Student: The target is an ArsR family regulatory protein from Actinomycetes: MNPAGVDPFDELAATWFKGLAEPNRVSIVRHLLSGEHRVTDLVEHVGLAQSTVSAHVAVLRRAGMLSSHVHGRATYYALAHPDEIRALLDLVPRGHDASH

The starting antibody Fv, numbered sequentially along each chain, is: VH: EVQLQESGPSLVKPSQTLSLTCSVTGDSISKRGWSWIRKFPGNKLEYMGYILSSGGTLYHPSLKSRISITRDTSKNQYYLQLNSVTTEDTATYYCARFSLDYWGQGTSVTVSS VL: DIVLTQSPATLSVTPGDSVSLSCRASQSVSSELHWYQQKSHESPRLLIKYASTLESGIPSRFSGSGSGTDFTLSINSVETEDFGMYFCQQDYGQPYTFGGGTKLEIK

Predicted starting complex, target first:
Amino acid sequence: MNPAGVDPFDELAATWFKGLAEPNRVSIVRHLLSGEHRVTDLVEHVGLAQSTVSAHVAVLRRAGMLSSHVHGRATYYALAHPDEIRALLDLVPRGHDASH
Amino acid sequence: EVQLQESGPSLVKPSQTLSLTCSVTGDSISKRGWSWIRKFPGNKLEYMGYILSSGGTLYHPSLKSRISITRDTSKNQYYLQLNSVTTEDTATYYCARFSLDYWGQGTSVTVSS
Amino acid sequence: DIVLTQSPATLSVTPGDSVSLSCRASQSVSSELHWYQQKSHESPRLLIKYASTLESGIPSRFSGSGSGTDFTLSINSVETEDFGMYFCQQDYGQPYTFGGGTKLEIK
Repeated sequence: MNPAGVDPFDELAATWFKGLAEPNRVSIVRHLLSGEHRVTDLVEHVGLAQSTVSAHVAVLRRAGMLSSHVHGRATYYALAHPDEIRALLDLVPRGHDASH
Repeated sequence: EVQLQESGPSLVKPSQTLSLTCSVTGDSISKRGWSWIRKFPGNKLEYMGYILSSGGTLYHPSLKSRISITRDTSKNQYYLQLNSVTTEDTATYYCARFSLDYWGQGTSVTVSS
Repeated sequence: DIVLTQSPATLSVTPGDSVSLSCRASQSVSSELHWYQQKSHESPRLLIKYASTLESGIPSRFSGSGSGTDFTLSINSVETEDFGMYFCQQDYGQPYTFGGGTKLEIK
């Protein structure tokens, strides 16, 4: 245990999980499994205002889940850790009825 | 160029343990996830499980009690162990990168007395 | 488990024909559906990822479409090297599953 309180790994892990603690961000992340996208592509996918999608992208980027590059005049985002994202989604329990 | 190659026995007796090795060149196994898949007679493919770069594993529910996927990063190899085999485990076994973009050549395994 | 049903089981064509292969999922897999080719005595080869994205090095005569439950692999002007087995595969949910395959054969 860190003498100053919170273990550095626990802080890292919490930041990572907070990035996914919102349904639209999970949807964005799942879409990015298919490859890189601009914010406008993600807007079409989730159907939210562009400013809202940009805010979600900023949260994901700060959590360390995204990489980016510039292509022409647009910024494209991709998952920095696609294997780990797929594996996390695999661990989410799926119920076998509608009550979940 | 990423290349994967399976090795191990072609014949295993029922109730024994099947052990296979995947040797990887052109990529570091510590940086990615890796999978085992098998193809039964009759062209039925089954995804068996994976090992992540972290060392975490996930297995097909029907195999969970008998399967182990492990790795040795110093040899750039990962392994399949399947316990208590029956004739129903007769298949061609493939190793593959997690995204299933690179596959080994496959190794045919027969379970027979 | 998510069942992938491929049809037809066998498709007999002449080189130059254009064809479509169907994969139907028992529940939505969003766009997490991939297509593989496997020729005799070879390992599977990724053709199309995420329903419609052509894998690098795959000829442009191959294309994919669909989302949710209904997916199509299209081959425009089949060439002699295209004969073999075609499988769809989903990684939307565990266990990951493959379809039963479509055999593309020369008429």

Tutor: Every structure and every effect on binding here comes from computation, not experiment.

Student: With heavy S53->N / light E32->D / light Y92->S, would the complex be more or less stable?

Tutor: Less stable, by prediction, with no reliable pose. In the parent, heavy S53 hydrogen-bonds to target E84, light E32 forms salt bridges with target R30 and R86, and light Y92 lies against target R30 and R94. Shorter side chains might lose that reach, but no single mutation can be blamed.

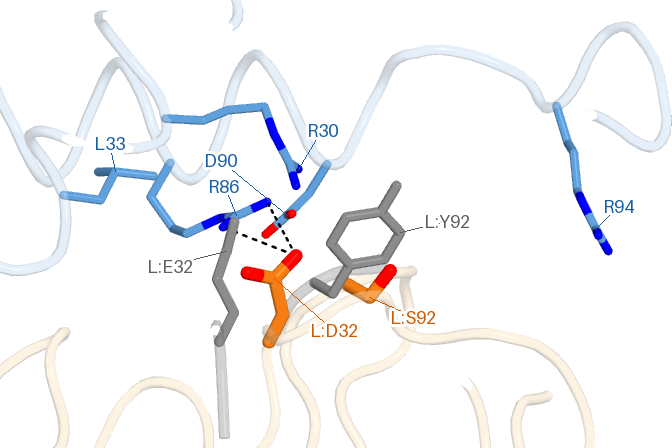
Light Y92->S / E32->D near target R30, R86 and R94, with old side chains gray, new ones orange and target residues blue. Dashes in these pictures mark polar contacts in a single prediction; some don't hold up in repeat predictions, and the text doesn't count them.

Student: Should light Y92->F go into the affinity-maturation round?

Tutor: Optional; predicted binding barely changes. Without its hydroxyl, this CDR-L3 residue keeps its packing and backbone hydrogen bond with target R94 but leaves target R30. Gains elsewhere, including a salt bridge to target R86, may offset lost hydrogen bonds to target D90. The parent stays.

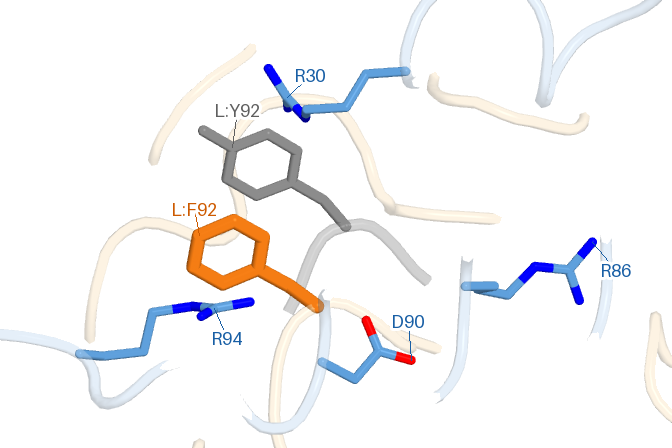
Light Y92->F with target R30, R86, D90 and R94.

Student: Does the binder bind better with light Y96->H?

Tutor: Yes, it is predicted to, and this becomes the parent. The smaller CDR-L3 ring keeps the hydrogen bond and packing with target D90 but lets go of target R86. Light D91 now packs against that arginine, and heavy L58 against target L91, so histidine may let its neighbors settle closer.

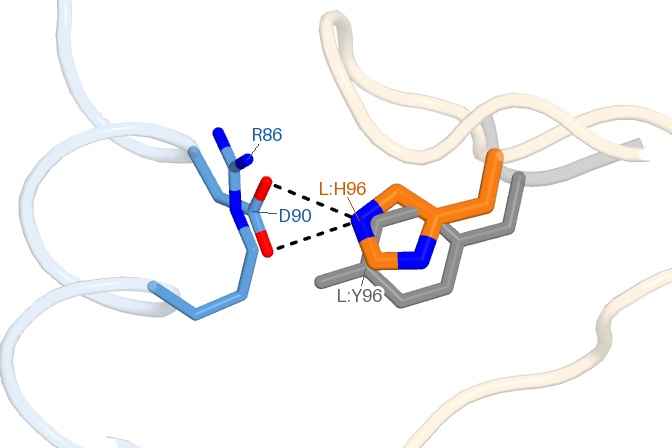
Light Y96->H with target R86 and D90.

Student: What would heavy Y50->M / heavy L52->D / light G93->R do to stability?

Tutor: Lower it sharply, in the prediction, leaving no dependable pose. In CDR-H2, methionine cannot reproduce heavy Y50's hydrogen bond to target D90, and aspartate puts a negative charge where heavy L52 rests on target D83 and A87. The new arginine could also repel target R94.

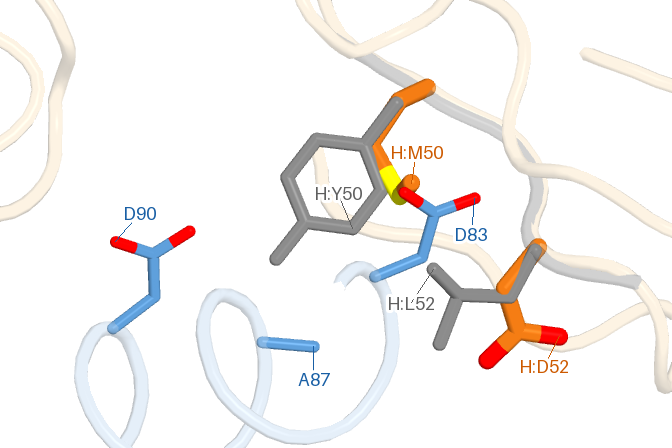
Heavy L52->D / Y50->M, overlaid on the parent's pose, near target D83, A87 and D90.

Student: Is heavy G33->R / light Y92->W / light Q94->R worth taking into maturation?

Tutor: No; it seems to undermine predicted binding severely. Heavy G33, in CDR-H1, makes a backbone hydrogen bond to target D83, perhaps leaving little room for arginine. The light mutations add bulk near target R94 and D90, but without a credible pose the cause stays open.

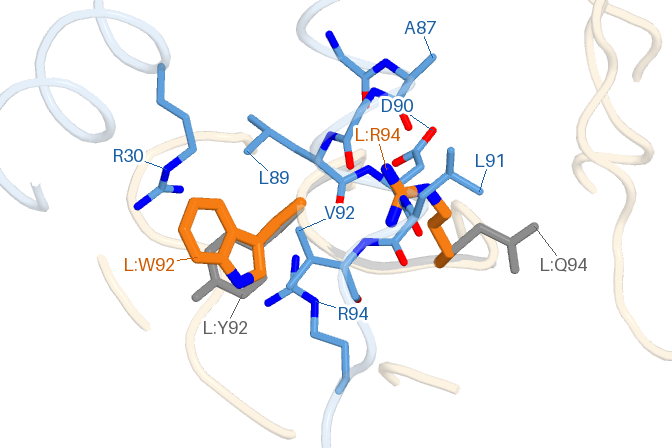
Light Y92->W / Q94->R, overlaid on the parent's pose, near target R30, D90 and R94.

Student: Is binding better with heavy G33->Y / light K49->Y / light Y50->V?

Tutor: No, it is predicted to be far worse, with no trustworthy pose. A ring replaces the glycine beside target D83, and light K49, which grazes target S34, changes too. Valine probably cannot cover target L33 and S34 as light Y50 does from CDR-L2.

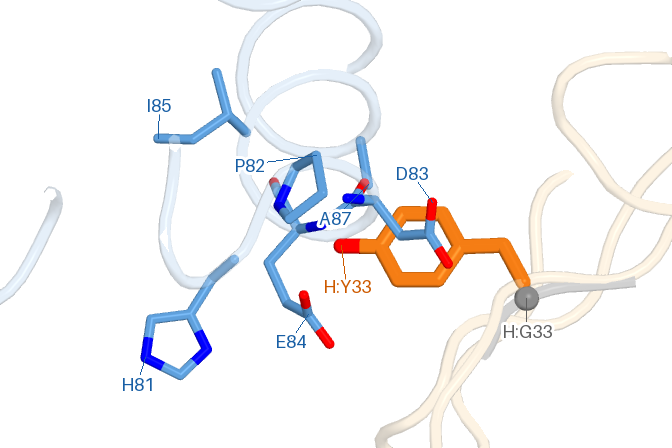
Heavy G33->Y, overlaid on the parent's pose, near target D83 and E84.

Student: Would heavy S53->Y / light D91->E / light G93->S make the complex more or less stable?

Tutor: Much less stable, as computed, and its pose is uncertain. Tyrosine may be too large for heavy S53's hydrogen bond to target E84. The light mutations lengthen the acid beside target R86 and add a side chain near target R94; their effects cannot be separated.

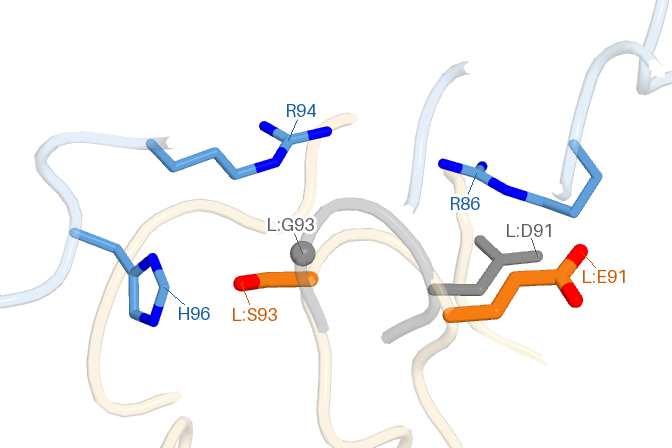
Light D91->E / G93->S with target R86, R94 and H96.

Student: Should maturation include heavy G33->W / heavy L58->K / heavy F98->D?

Tutor: No; predicted binding drops steeply, and no firm pose emerges. Heavy L58 packs against target L91, and heavy F98, in CDR-H3, against target D83 and R86. Both hydrophobic residues become charged, while tryptophan may crowd the glycine's site.

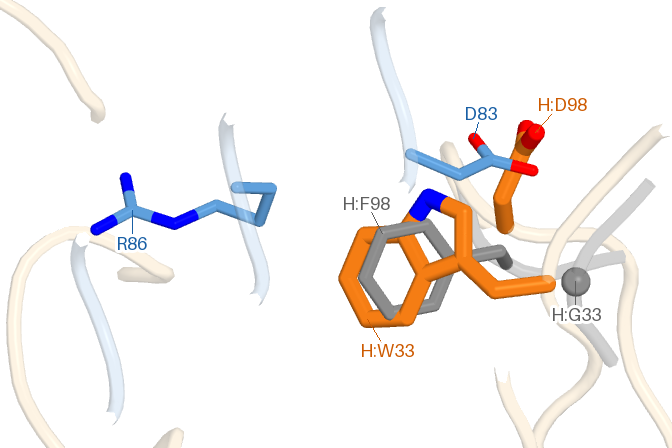
Heavy F98->D / G33->W, overlaid on the parent's pose, near target D83 and R86.

Student: Does heavy S53->T / light Y50->L / light Y92->R improve binding?

Tutor: No, the prediction is far worse, without a reliable pose. Threonine keeps a hydroxyl for target E84, but the ring over target L33 and S34 disappears. Arginine at light 92 would sit among target R30, R86 and R94, where repulsion is plausible.

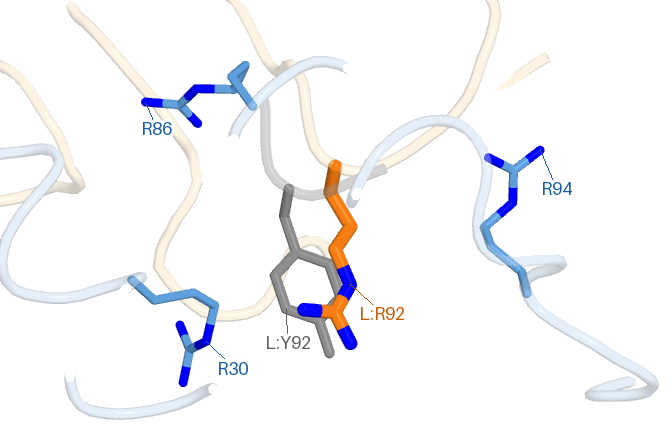
Light Y92->R with target R30, R86 and R94.

Student: How stable would the complex be with heavy Y50->M / light Y50->W / light G93->E?

Tutor: Far less stable, in the model, with no convincing pose. Glutamate could suit nearby target R94, but both tyrosine hydroxyls go. In the parent, the heavy tyrosine hydrogen-bonds to target D90 and the light one to target L33's backbone.

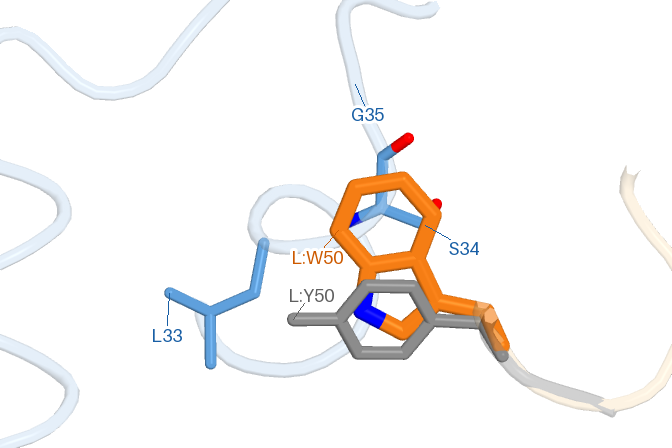
Light Y50->W, overlaid on the parent's pose, near target L33, S34 and G35.

Student: Does light K49->L belong in the maturation round?

Tutor: No; on its own it badly undermines predicted binding and leaves no dependable pose. This framework lysine only brushes target S34, so the contacts don't explain the loss. It might support the neighboring loops.

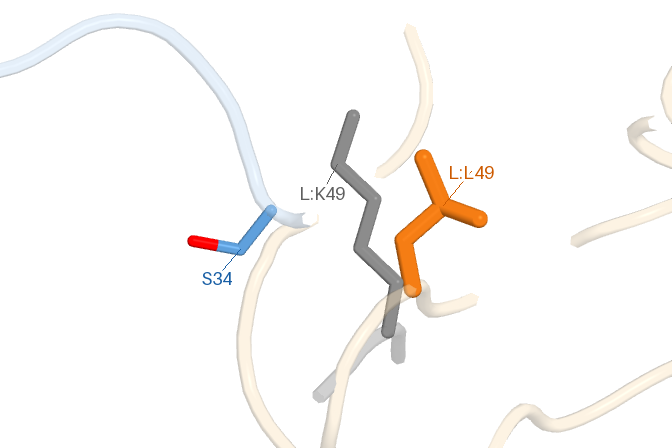
Light K49->L beside target S34.

Student: Does the binder do better with heavy F98->L / light S30->I / light Y92->N?

Tutor: No, predicted binding is worse. Isoleucine in CDR-L1 gains packing on target R30, but leucine retains target R86 while losing target D83. Asparagine keeps only the backbone hydrogen bond to target R94. The lost packing may outweigh the gain.

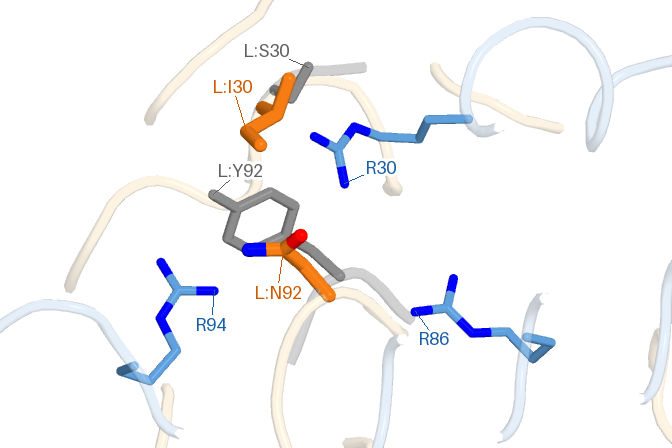
Light Y92->N / S30->I with target R30, R86 and R94.

Student: Would heavy L52->P / light S30->K / light Y92->I stabilize or destabilize the complex?

Tutor: Destabilize it greatly, by prediction, with no credible pose. Proline could distort the loop against target D83 and A87, lysine brings positive charge toward target R30, and isoleucine removes the ring against target R94.

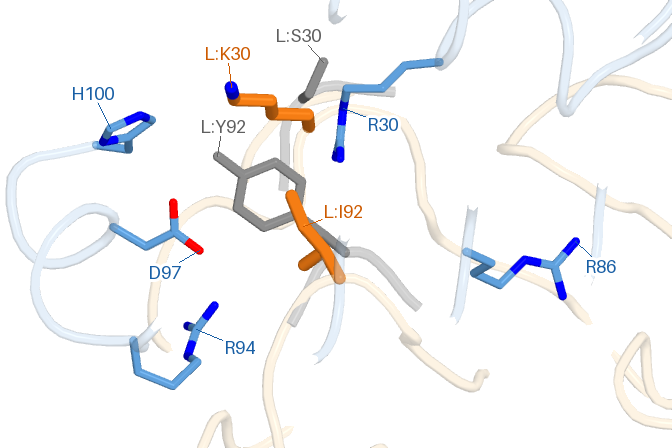
Light Y92->I / S30->K near target R30, R86 and R94.

Student: Should heavy Y50->V / heavy F98->R / light G93->N go forward into maturation?

Tutor: No; modelled binding suffers greatly, and the pose is unresolved. Valine cannot hydrogen-bond to target D90. Arginine might pair with target D83 but would also face target R86. The effect of asparagine near target R94 is unknown.

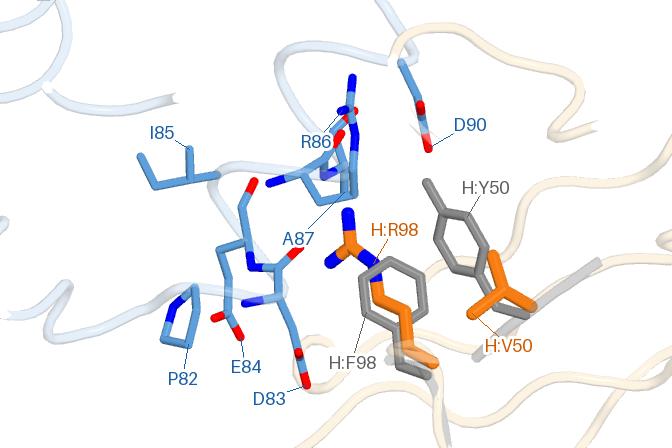
Heavy F98->R / Y50->V, overlaid on the parent's pose, near target D83, R86 and D90.

Student: Is the target bound better with heavy R32->Y / heavy S53->P / light Y92->R?

Tutor: No, far worse in the prediction, again without a firm pose. Heavy R32 only grazes target D83, though its charge may help there. Proline removes the hydroxyl that meets target E84, and light 92 again brings arginine among the target's arginines.

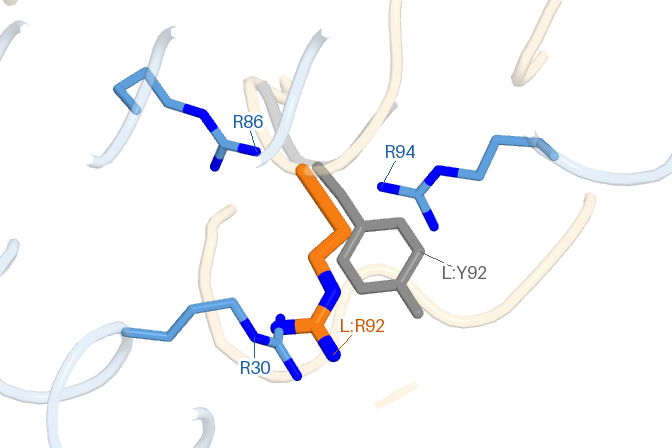
Light Y92->R, overlaid on the parent's pose, near target R30, R86 and R94.

Student: With light E32->D / light G93->E / light Q94->R, is the complex more or less stable?

Tutor: More stable, as predicted, so this is the new parent. Light D32 keeps the salt bridges to target R30 and R86. Light E93 packs and forms a salt bridge with target R94, which glycine hardly reached, while light R94 still packs on target D90. Light S30 gains a hydrogen bond to target R30, though light D91 and H96 lose some packing. The added charge pair may help, but no mutation is isolated. Each appeared in a losing candidate, so a poor combination need not condemn its members.

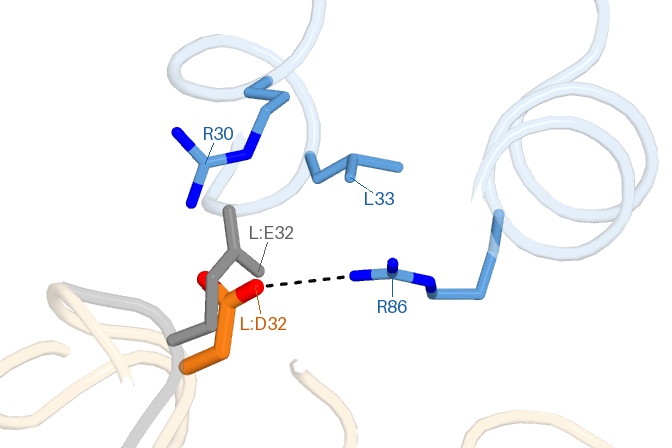
Light E32->D with target R30, L33 and R86.

Student: Should heavy F98->M / light D91->E / light Y92->F enter the maturation round?

Tutor: Yes; it seems to boost predicted binding, and it is carried forward. Methionine preserves the packing on target D83 and R86, and phenylalanine the backbone hydrogen bond to target R94. Light E91 keeps its backbone hydrogen bond to target R86 and adds packing and a salt bridge. Its longer reach is a plausible cause, though the mutations share the credit.

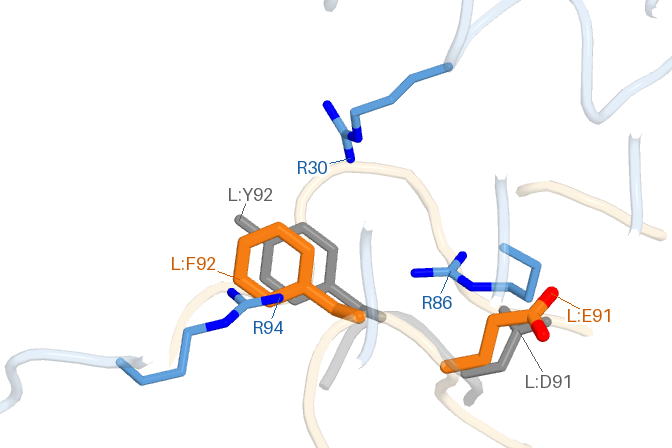
Light Y92->F / D91->E with target R30, R86 and R94.

Student: Which design is best overall?

Tutor: That last candidate, with a confidently modelled interface and far better predicted binding than the start. It carries heavy F98->M and light E32->D / D91->E / Y92->F / G93->E / Q94->R / Y96->H: VH: EVQLQESGPSLVKPSQTLSLTCSVTGDSISKRGWSWIRKFPGNKLEYMGYILSSGGTLYHPSLKSRISITRDTSKNQYYLQLNSVTTEDTATYYCARMSLDYWGQGTSVTVSS VL: DIVLTQSPATLSVTPGDSVSLSCRASQSVSSDLHWYQQKSHESPRLLIKYASTLESGIPSRFSGSGSGTDFTLSINSVETEDFGMYFCQQEFERPHTFGGGTKLEIK

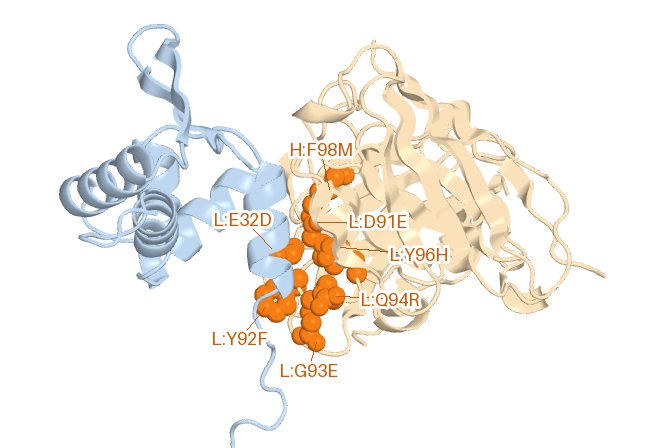
The final complex, with the target pale blue, the binder pale orange and the mutated side chains as orange spheres.

Student: What does this target want from a binder?

Tutor: The predictions favor acids facing its arginines: light D32 for target R30 and R86, light E91 for target R86, and light E93 for target R94 and H96. They favor hydrogen-bond partners for its acids: heavy Y50 and light H96 for target D90, heavy S53 for target E84, and the backbone of heavy G33 for target D83. Light R94 also lies against target D90 and hydrogen-bonds to its backbone.

Packing along the target's helices comes from hydrophobic heavy L52, L58 and M98, and from light Y50 over target L33 and S34. At light 92, tyrosine or phenylalanine serves.

The predictions disfavor light K49->L. Less certainly, since these came only in combinations, they argue against bulk at heavy 33, charge at heavy 52, 58 or 98, replacing heavy S53 or either Y50, and positive residues facing the target's arginines.